# Design review of a nanobody against a bacterial PE family protein

Target, a bacterial PE family protein: MFKIEGLEELQQELEEASNAMKGLDGTLGTVSFNPSDPASIEAAIAEFNRLIDERLGMYARNTLVAPLVDQMKEQYRAAILEQAAGARLKGDNG

Starting nanobody, numbered sequentially along the chain: EVQLVESGGGLVQAGGSLRLSCVASGIIVEDHDMAWYRQPPGNERDWVATIEPIAILYADSVKGRFTVSRDNAKNTLYLQMNSLEPEDTATYYCWDENDRIWGQGTLVTVSS

This is the structural model for those sequences.
């Protein structure tokens, strides 16, 4: 009976997650947008999601990385929206 | 106390280049979300660029011409401005998103 089979799979997932985090050890990429143009904002959000998938999509089945990818996408969507809102409110972007 | 001090502003002809510096104290620039804003004369403060741990965001108006970077050894944020145009004339401010602190600003004037 091989009782450590689950341990080997966990070790592999941890190694993959570590490699994924090393892939984030630099700028994922750049996006640009016009804070006053909703279409431009939506395009920037979509482009950032694409950049995340380009860098981390190979880890989509990793149970540690997948939730982080979702969280990153939401975090940067919120950041882009906040930047756009702050620009329209005269730098009242607290 | 957190302080941000911008420098490097001045008068430059259209098409020229200029590099702005933002020297920080009281924080480690590498650990914060940092940004550049600018306020054209008689206008509201406009967002220019934000540098975060894994992403750099640019306003469309400066993409391809401006580059944000950090020098962690000097605790300094930079804004490299190339292909400058008269509409880039503004006071440029460094912003620390985490602490919500502005620098004092440095004036950039781009002449025709």
């Amino acid at each position: 009976m091989f009782k450590i089979e689950g341990l080997e799979e966990l070790q592999q997932e941890l190694e993959e997650a570590s490699n994924a985090m090393k892939g984030l050890d630099g700028t994922l990429g750049t996006v640009s947008f016009n804070p006053s143009d909703p279409a431009s904002i939506e395009a920037a959000i979509a482009e950032f999601n694409r950049l995340i998938d380009e860098r981390l999509g190979m880890y989509a089945r990793n149970t540690l990385v997948a939730p982080l990818v979702d969280q990153m996408k939401e975090q940067y969507r919120a950041a882009i929206l906040e930047q756009a809102a702050g620009a329209r409110l005269k730098g009242d972007n607290g | 106390e957190v302080q941000l001090v911008e420098s490097g502003g001045g008068l430059v002809q259209a098409g020229g280049s200029l590099r702005l510096s933002c020297v920080a104290s009281g924080i480690i620039v590498e650990d914060h979300d940092m940004a550049w804003y600018r306020q054209p004369p008689g206008n509201e403060r406009d967002w220019v660029a934000t540098i975060e741990p894994i992403a750099i965001l640019y306003a469309d108006s400066v993409k391809g011409r401006f580059t944000v970077s950090r020098d962690n050894a000097k605790n300094t944020l930079y804004l490299q401005m190339n292909s400058l145009e008269p509409e880039d004339t503004a006071t440029y401010y460094c912003w620390d998103e985490n602490d919500r602190i502005w620098g004092q600003g440095t004036l950039v004037t781009v002449s025709s």

All structures and binding outcomes here were computational estimates, and none was measured.

## 1. E52D+I54N+I56L

The CDR2 mutant E52D+I54N+I56L left predicted affinity about unchanged. D52 kept a hydrogen bond to target Y76 but stopped packing against it. N54 traded packing on target L24 for hydrogen bonds to Y76 and the L24 and G26 backbone. L56 kept its backbone bonds to target G29 and V31 but lost T27. Polar gains may have offset packing losses, and the starting design remained the running best.

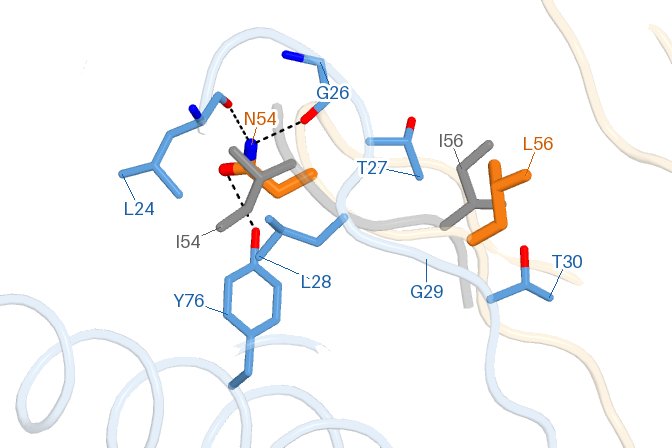
I54N and I56L near target L24, G26, T30 and Y76, with old side chains gray, new ones orange and target residues blue. Here and below, any dashes link polar atoms that lie close in one sampled model; the discussion ignores those that don't recur across predictions.

## 2. I54R+A55F

I54R+A55F scored above the starting design and became the running best. R54 kept the backbone hydrogen bond to target L28 but lost isoleucine's packing. F55 touched target F48 and Y76, as alanine had, and also reached A79. Fuller coverage of this hydrophobic patch may have helped, but neither replacement could be credited separately.

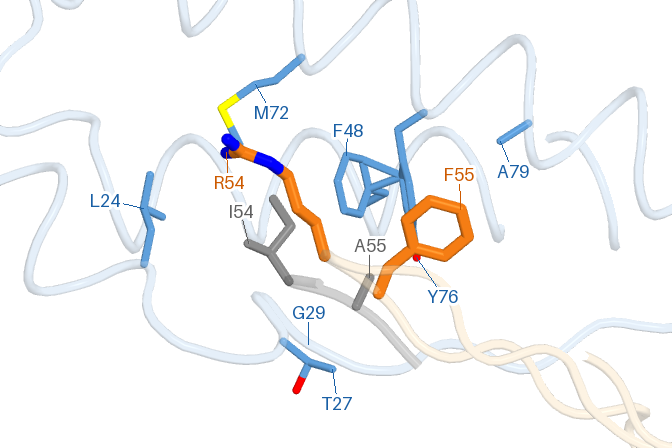
I54R+A55F beside target L24, F48, Y76 and A79.

## 3. R54T+F55R

With R54T+F55R, predicted affinity was far lower, and the mutant was dropped. No reliable pose emerged, so its contacts were unknown. F55 had rested against target F48, Y76 and A79, where burying a charged arginine would probably be costly. Losing R54 may also have mattered.

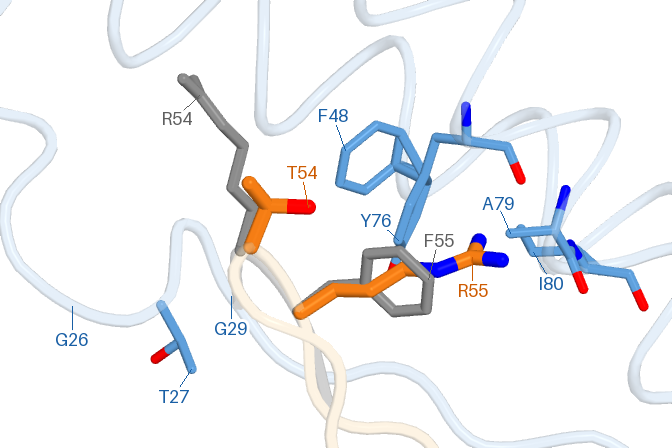
R54T+F55R laid onto the earlier design's pose, near target G26, F48 and Y76.

## 4. R54S+F55R

R54S+F55R also scored far below the running best and could not be placed with confidence. Serine in place of threonine did not rescue the combination. Both mutants removed R54 and put a charge where F55 had met the target's aromatic rings, leaving the two explanations entangled.

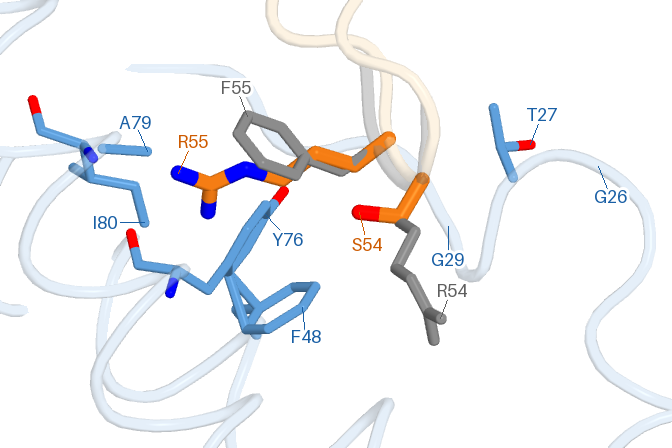
R54S+F55R overlaid on the earlier design's pose, beside target G26, F48 and Y76.

## 5. Y58K

The predicted effect of Y58K was neutral, and it was not kept. Like tyrosine, lysine lay against target T30 and S32 and made backbone hydrogen bonds with V31 and F33. Such strand pairing uses main-chain atoms, which may explain why the ring was dispensable.

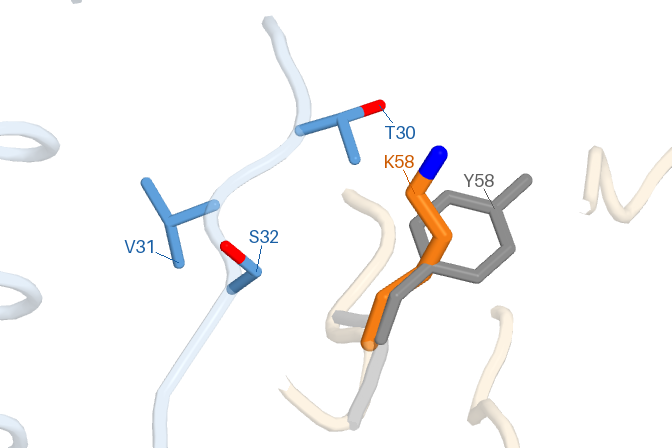
Y58K alongside target T30, V31 and S32.

## 6. T50N

T50N scored about level with the running best, so threonine stayed. Its hydrogen bond to target Q83 gave way to a glancing contact from asparagine. Elsewhere, binder E44, E52 and F55 gained packing on target K90, Y76 and I52, respectively. Either the bond contributed little or these contacts made up for it.

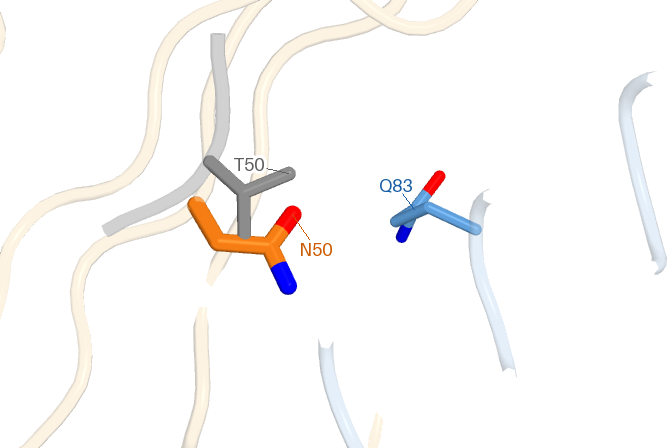
T50N next to target Q83.

## 7. L57P

L57P left the modelled interaction about as strong as before and was not adopted. Leucine had touched target F33, I80 and Q83, whereas proline reached only F33. Binder F55 picked up target V31 and I80, perhaps compensating, while binder D60 lost its packing on target N34.

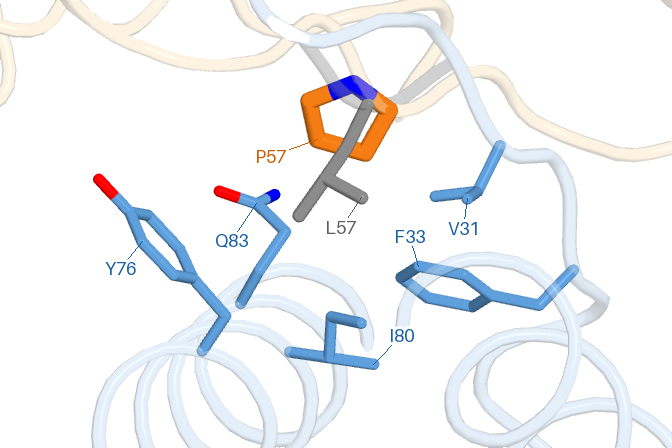
L57P among target V31, F33, I80 and Q83.

## 8. E52Y+I56V

For E52Y+I56V, predicted affinity was again about the same, and the running best stood. E52 had only grazed target A79, while Y52 packed against both A79 and Y76. V56 preserved the strand pairing but lost target T27. Binder Y37 and W47 gained hydrogen bonds to target Q83, but binder E44 came close to target D92, and repulsion between these acids may have offset the gains.

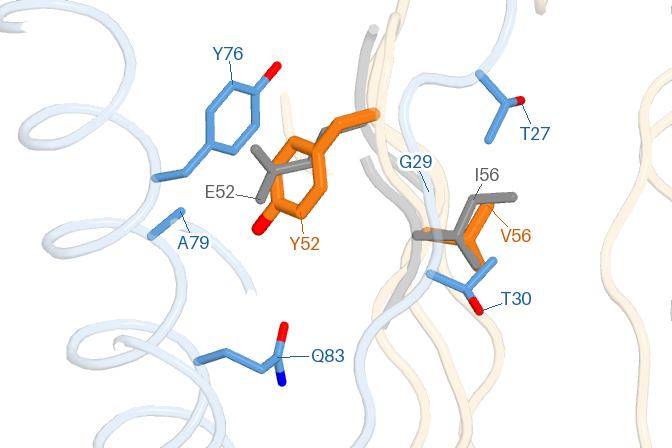
E52Y+I56V with target T27, T30, Y76 and A79.

## 9. I56L+L57N+R100V

I56L+L57N+R100V was predicted to destabilize the complex greatly and was discarded. It yielded no dependable pose. L56 had been tolerated in the first mutant, and R100 in CDR3 had scarcely reached target N93. Suspicion therefore fell on polar N57, which replaced a leucine lying against target F33 and I80, although it was not tested alone.

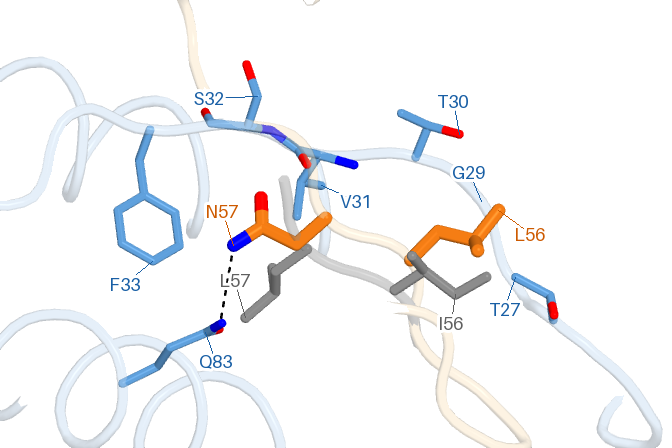
I56L and L57N near target T30, V31, F33 and Q83.

## 10. L57W

L57W made the modelled interaction much stronger and became the running best. Tryptophan kept leucine's contacts with target F33, I80 and Q83 and added F48, Y76 and A79. Its broad ring probably filled the hydrophobic space between the target's strand and helices more completely. Binder E52 also gained a hydrogen bond and packing with target Y76, while binder W47 and I56 lost packing on target A87 and T27, respectively.

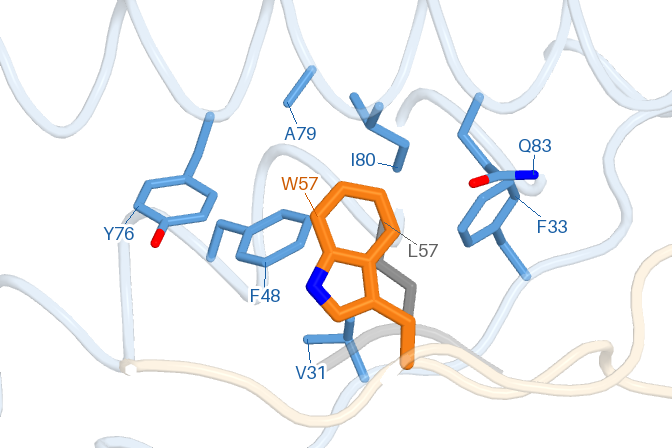
L57W among target F33, F48, Y76, A79, I80 and Q83.

## 11. R54N+F55G

The predicted effect of R54N+F55G was strongly negative, and the pair was set aside without a trustworthy pose. In the running best, R54 lay against target L28 and Y76, and F55 against L28, G29, F48, L51, I52 and Y76. Shortening both presumably removed much of that packing, and glycine may have loosened the loop.

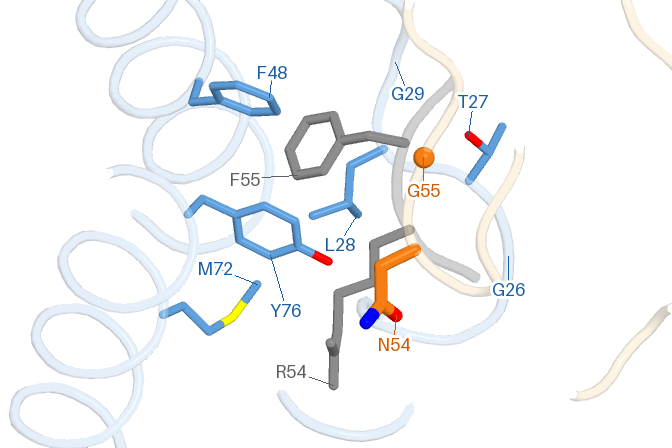
R54N+F55G placed on the earlier design's pose, near target L28, F48 and Y76.

## 12. T50S+E52R+Y58N

T50S+E52R+Y58N scored far below the running best and was not retained. S50 gained a hydrogen bond to target Q83, but R52 lost glutamate's bond and packing with target Y76. N58 kept the backbone pairing while shifting its packing from target T30 to S32. Binder D60 also lost hydrogen bonds to target S32 and S40. These losses were plausible causes, though no single replacement could be blamed.

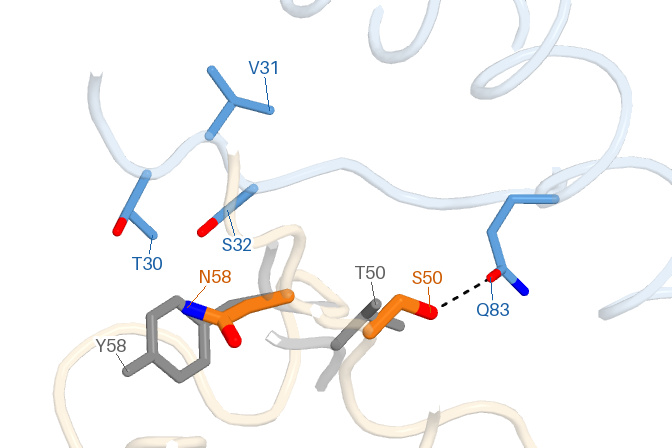
T50S and Y58N with target T30, V31, S32 and Q83.

## 13. R54N+F55A+I56L

R54N+F55A+I56L gave much lower predicted affinity and was dropped. With no reliable pose, contacts could not explain the result. All three residues had coexisted without penalty in the first mutant, which carried L57. The decline might therefore have reflected the loss of what R54 or F55 supplied, or a poor fit with W57.

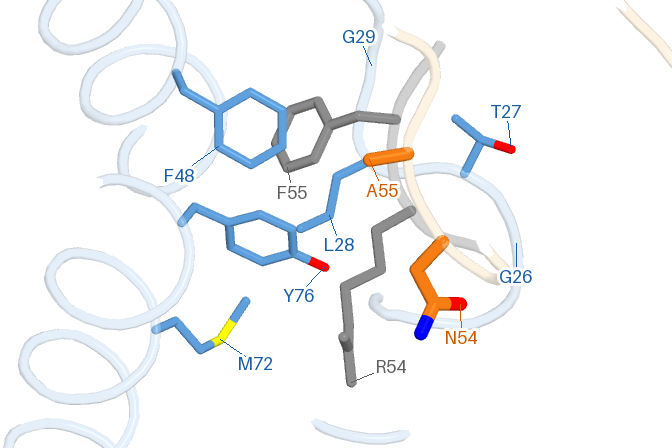
R54N and F55A beside target L28, G29, F48 and Y76.

## 14. R54I

On its own, R54I made the modelled interaction much weaker, so arginine stayed. Isoleucine kept the backbone bond and packing with target L28 but no longer reached Y76. Binder E52 and W57 lost their contacts with that tyrosine too. This isolated the value of R54 in this background and suggested that its long side chain helped organize the contacts around target Y76.

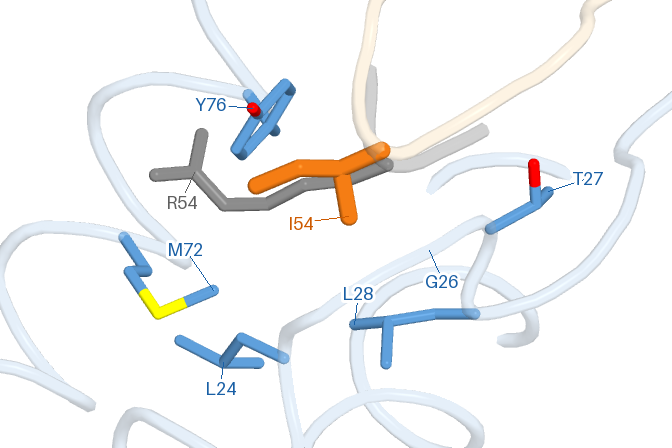
R54I near target L24, L28, M72 and Y76.

## 15. R54Q+F55W+Y58K

R54Q+F55W+Y58K had a large negative predicted effect and was not carried forward. Q54 formed hydrogen bonds to target Y76 and the L24 backbone, W55 added target V31 to phenylalanine's contacts, and K58 added target S32. However, binder positions 52, 54 and 57 all stopped packing on target Y76. As with R54I, that loss may have outweighed what remained, although the bulk of W55 was another possible cause.

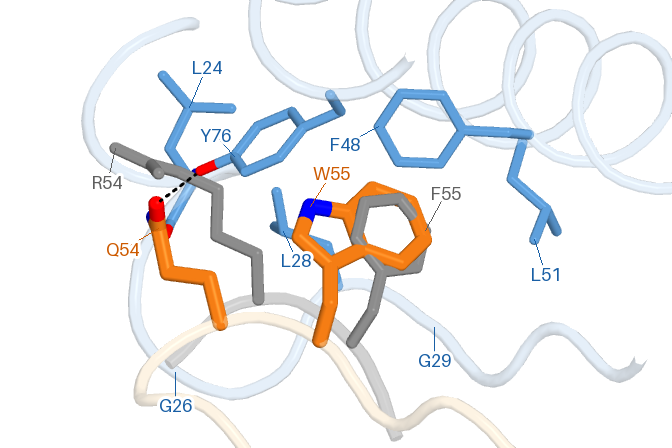
R54Q and F55W among target L24, L28, F48 and Y76.

## 16. F55A+Y58V+W95Q

With F55A+Y58V+W95Q, predicted affinity was far higher, giving a new running best. A55 kept only target F48 and Y76 from phenylalanine's broad contacts. V58, a residue well suited to strands, preserved the backbone pairing and packed on target S32 instead of T30. In CDR3, W95 had merely brushed target K90, whereas Q95 formed a hydrogen bond to the G91 backbone.

Binder framework residues Y37 and E44 gained packing on the same target loop, and R45 formed a salt bridge with target D92. Closer engagement of this loop may have driven the gain, but the replacements were not separated. Binder E52 lost its hold on target Y76, so that contact appeared dispensable here.

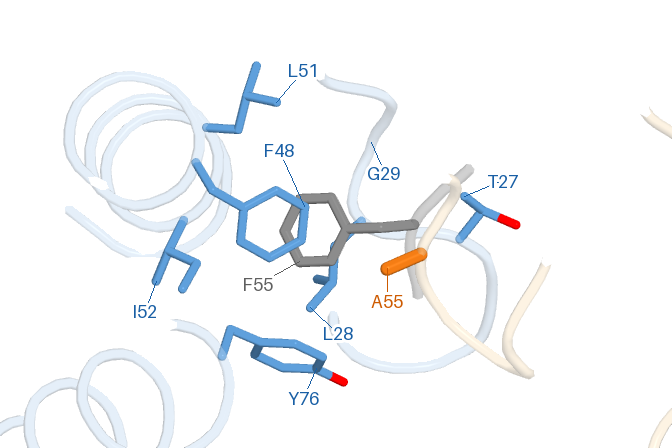
F55A beside target L28, F48, L51, I52 and Y76.

## 17. A55L

A55L was predicted to destabilize the complex severely, and alanine was retained. Leucine kept the contacts with target F48 and Y76 and added G29, while binder V58 gained target T30. The contacts did not explain the decline. Since the larger phenylalanine had been accommodated earlier, side-chain shape or the changed background seemed likelier causes than size alone.

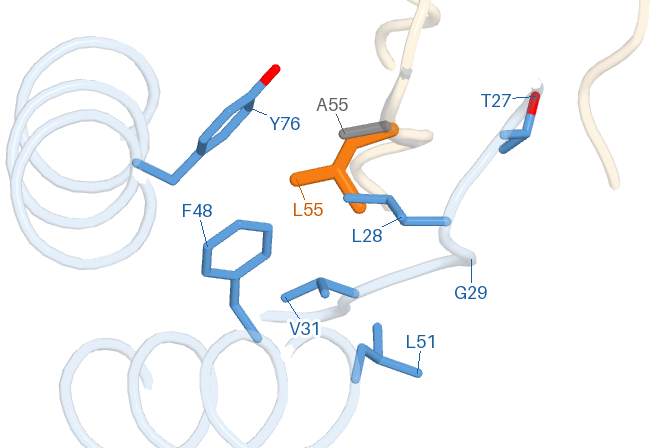
A55L near target G29, V31, F48 and Y76.

## 18. Q95R

Q95R scored below the running best and was not adopted. Arginine exchanged glutamine's hydrogen bond to the target G91 backbone for packing and a salt bridge with D92. Binder R45 lost its own bridge to that aspartate, and binder Y37 stopped packing on target K90 and G91. The new charge pair apparently displaced an existing one and disturbed its surroundings.

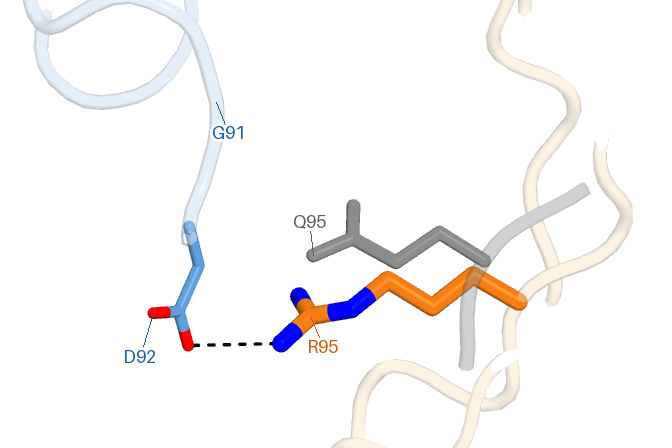
Q95R next to target G91 and D92.

## The final design and what the target favors

The best design overall was mutant 16, which differed from the start by I54R+L57W+Y58V+W95Q, with position 55 back at alanine. Its predicted affinity was far higher than the starting design's, and its interface was modelled with confidence.

Final sequence: EVQLVESGGGLVQAGGSLRLSCVASGIIVEDHDMAWYRQPPGNERDWVATIEPRAIWVADSVKGRFTVSRDNAKNTLYLQMNSLEPEDTATYYCQDENDRIWGQGTLVTVSS

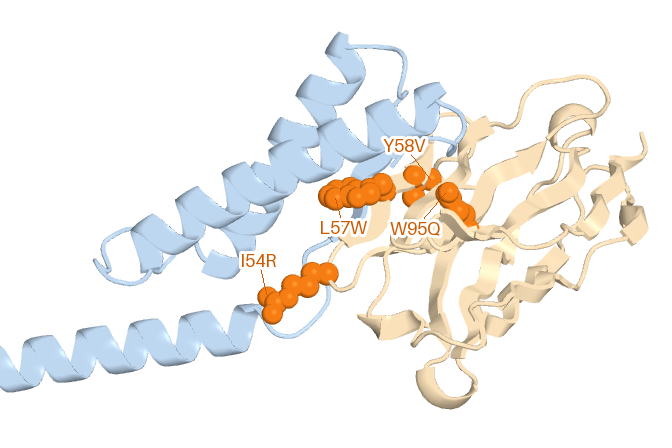
The whole final complex, with the target pale blue, the binder pale orange and the side chains that differ from the start as orange spheres.

The predictions favored a CDR2 that paired with the target's strand, with binder positions 54, 56 and 58 and framework D60 making backbone hydrogen bonds along target L28 to F33. On that base, the best-supported side chains were a large aromatic at 57 and arginine at 54, each tested by a single replacement. W57 reached target F33, F48, Y76 and I80, while R54 finished against target L24 and L28.

Position 55 favored alanine over leucine in the final background, although phenylalanine had served earlier. Position 56 tolerated isoleucine, leucine or valine in at least one combination each, and position 58 tolerated tyrosine, lysine or valine. Near target K90 to D92, the predictions preferred a neutral glutamine at 95, leaving binder R45 and D46 to form the salt bridges and Y37 to pack. Binder W47, against target F33 and P35, and D60, bonded to target S32 and S40, also carried the interface but were never varied.

The predictions argued against replacing R54, and against leucine at 55 or arginine at 95. Arginine, glycine or tryptophan at 55, asparagine at 57 and T50S+E52R+Y58N were also disfavored, though only tested in combinations. Extra contacts alone were a poor guide, since several mutants gained them without any rise in predicted affinity.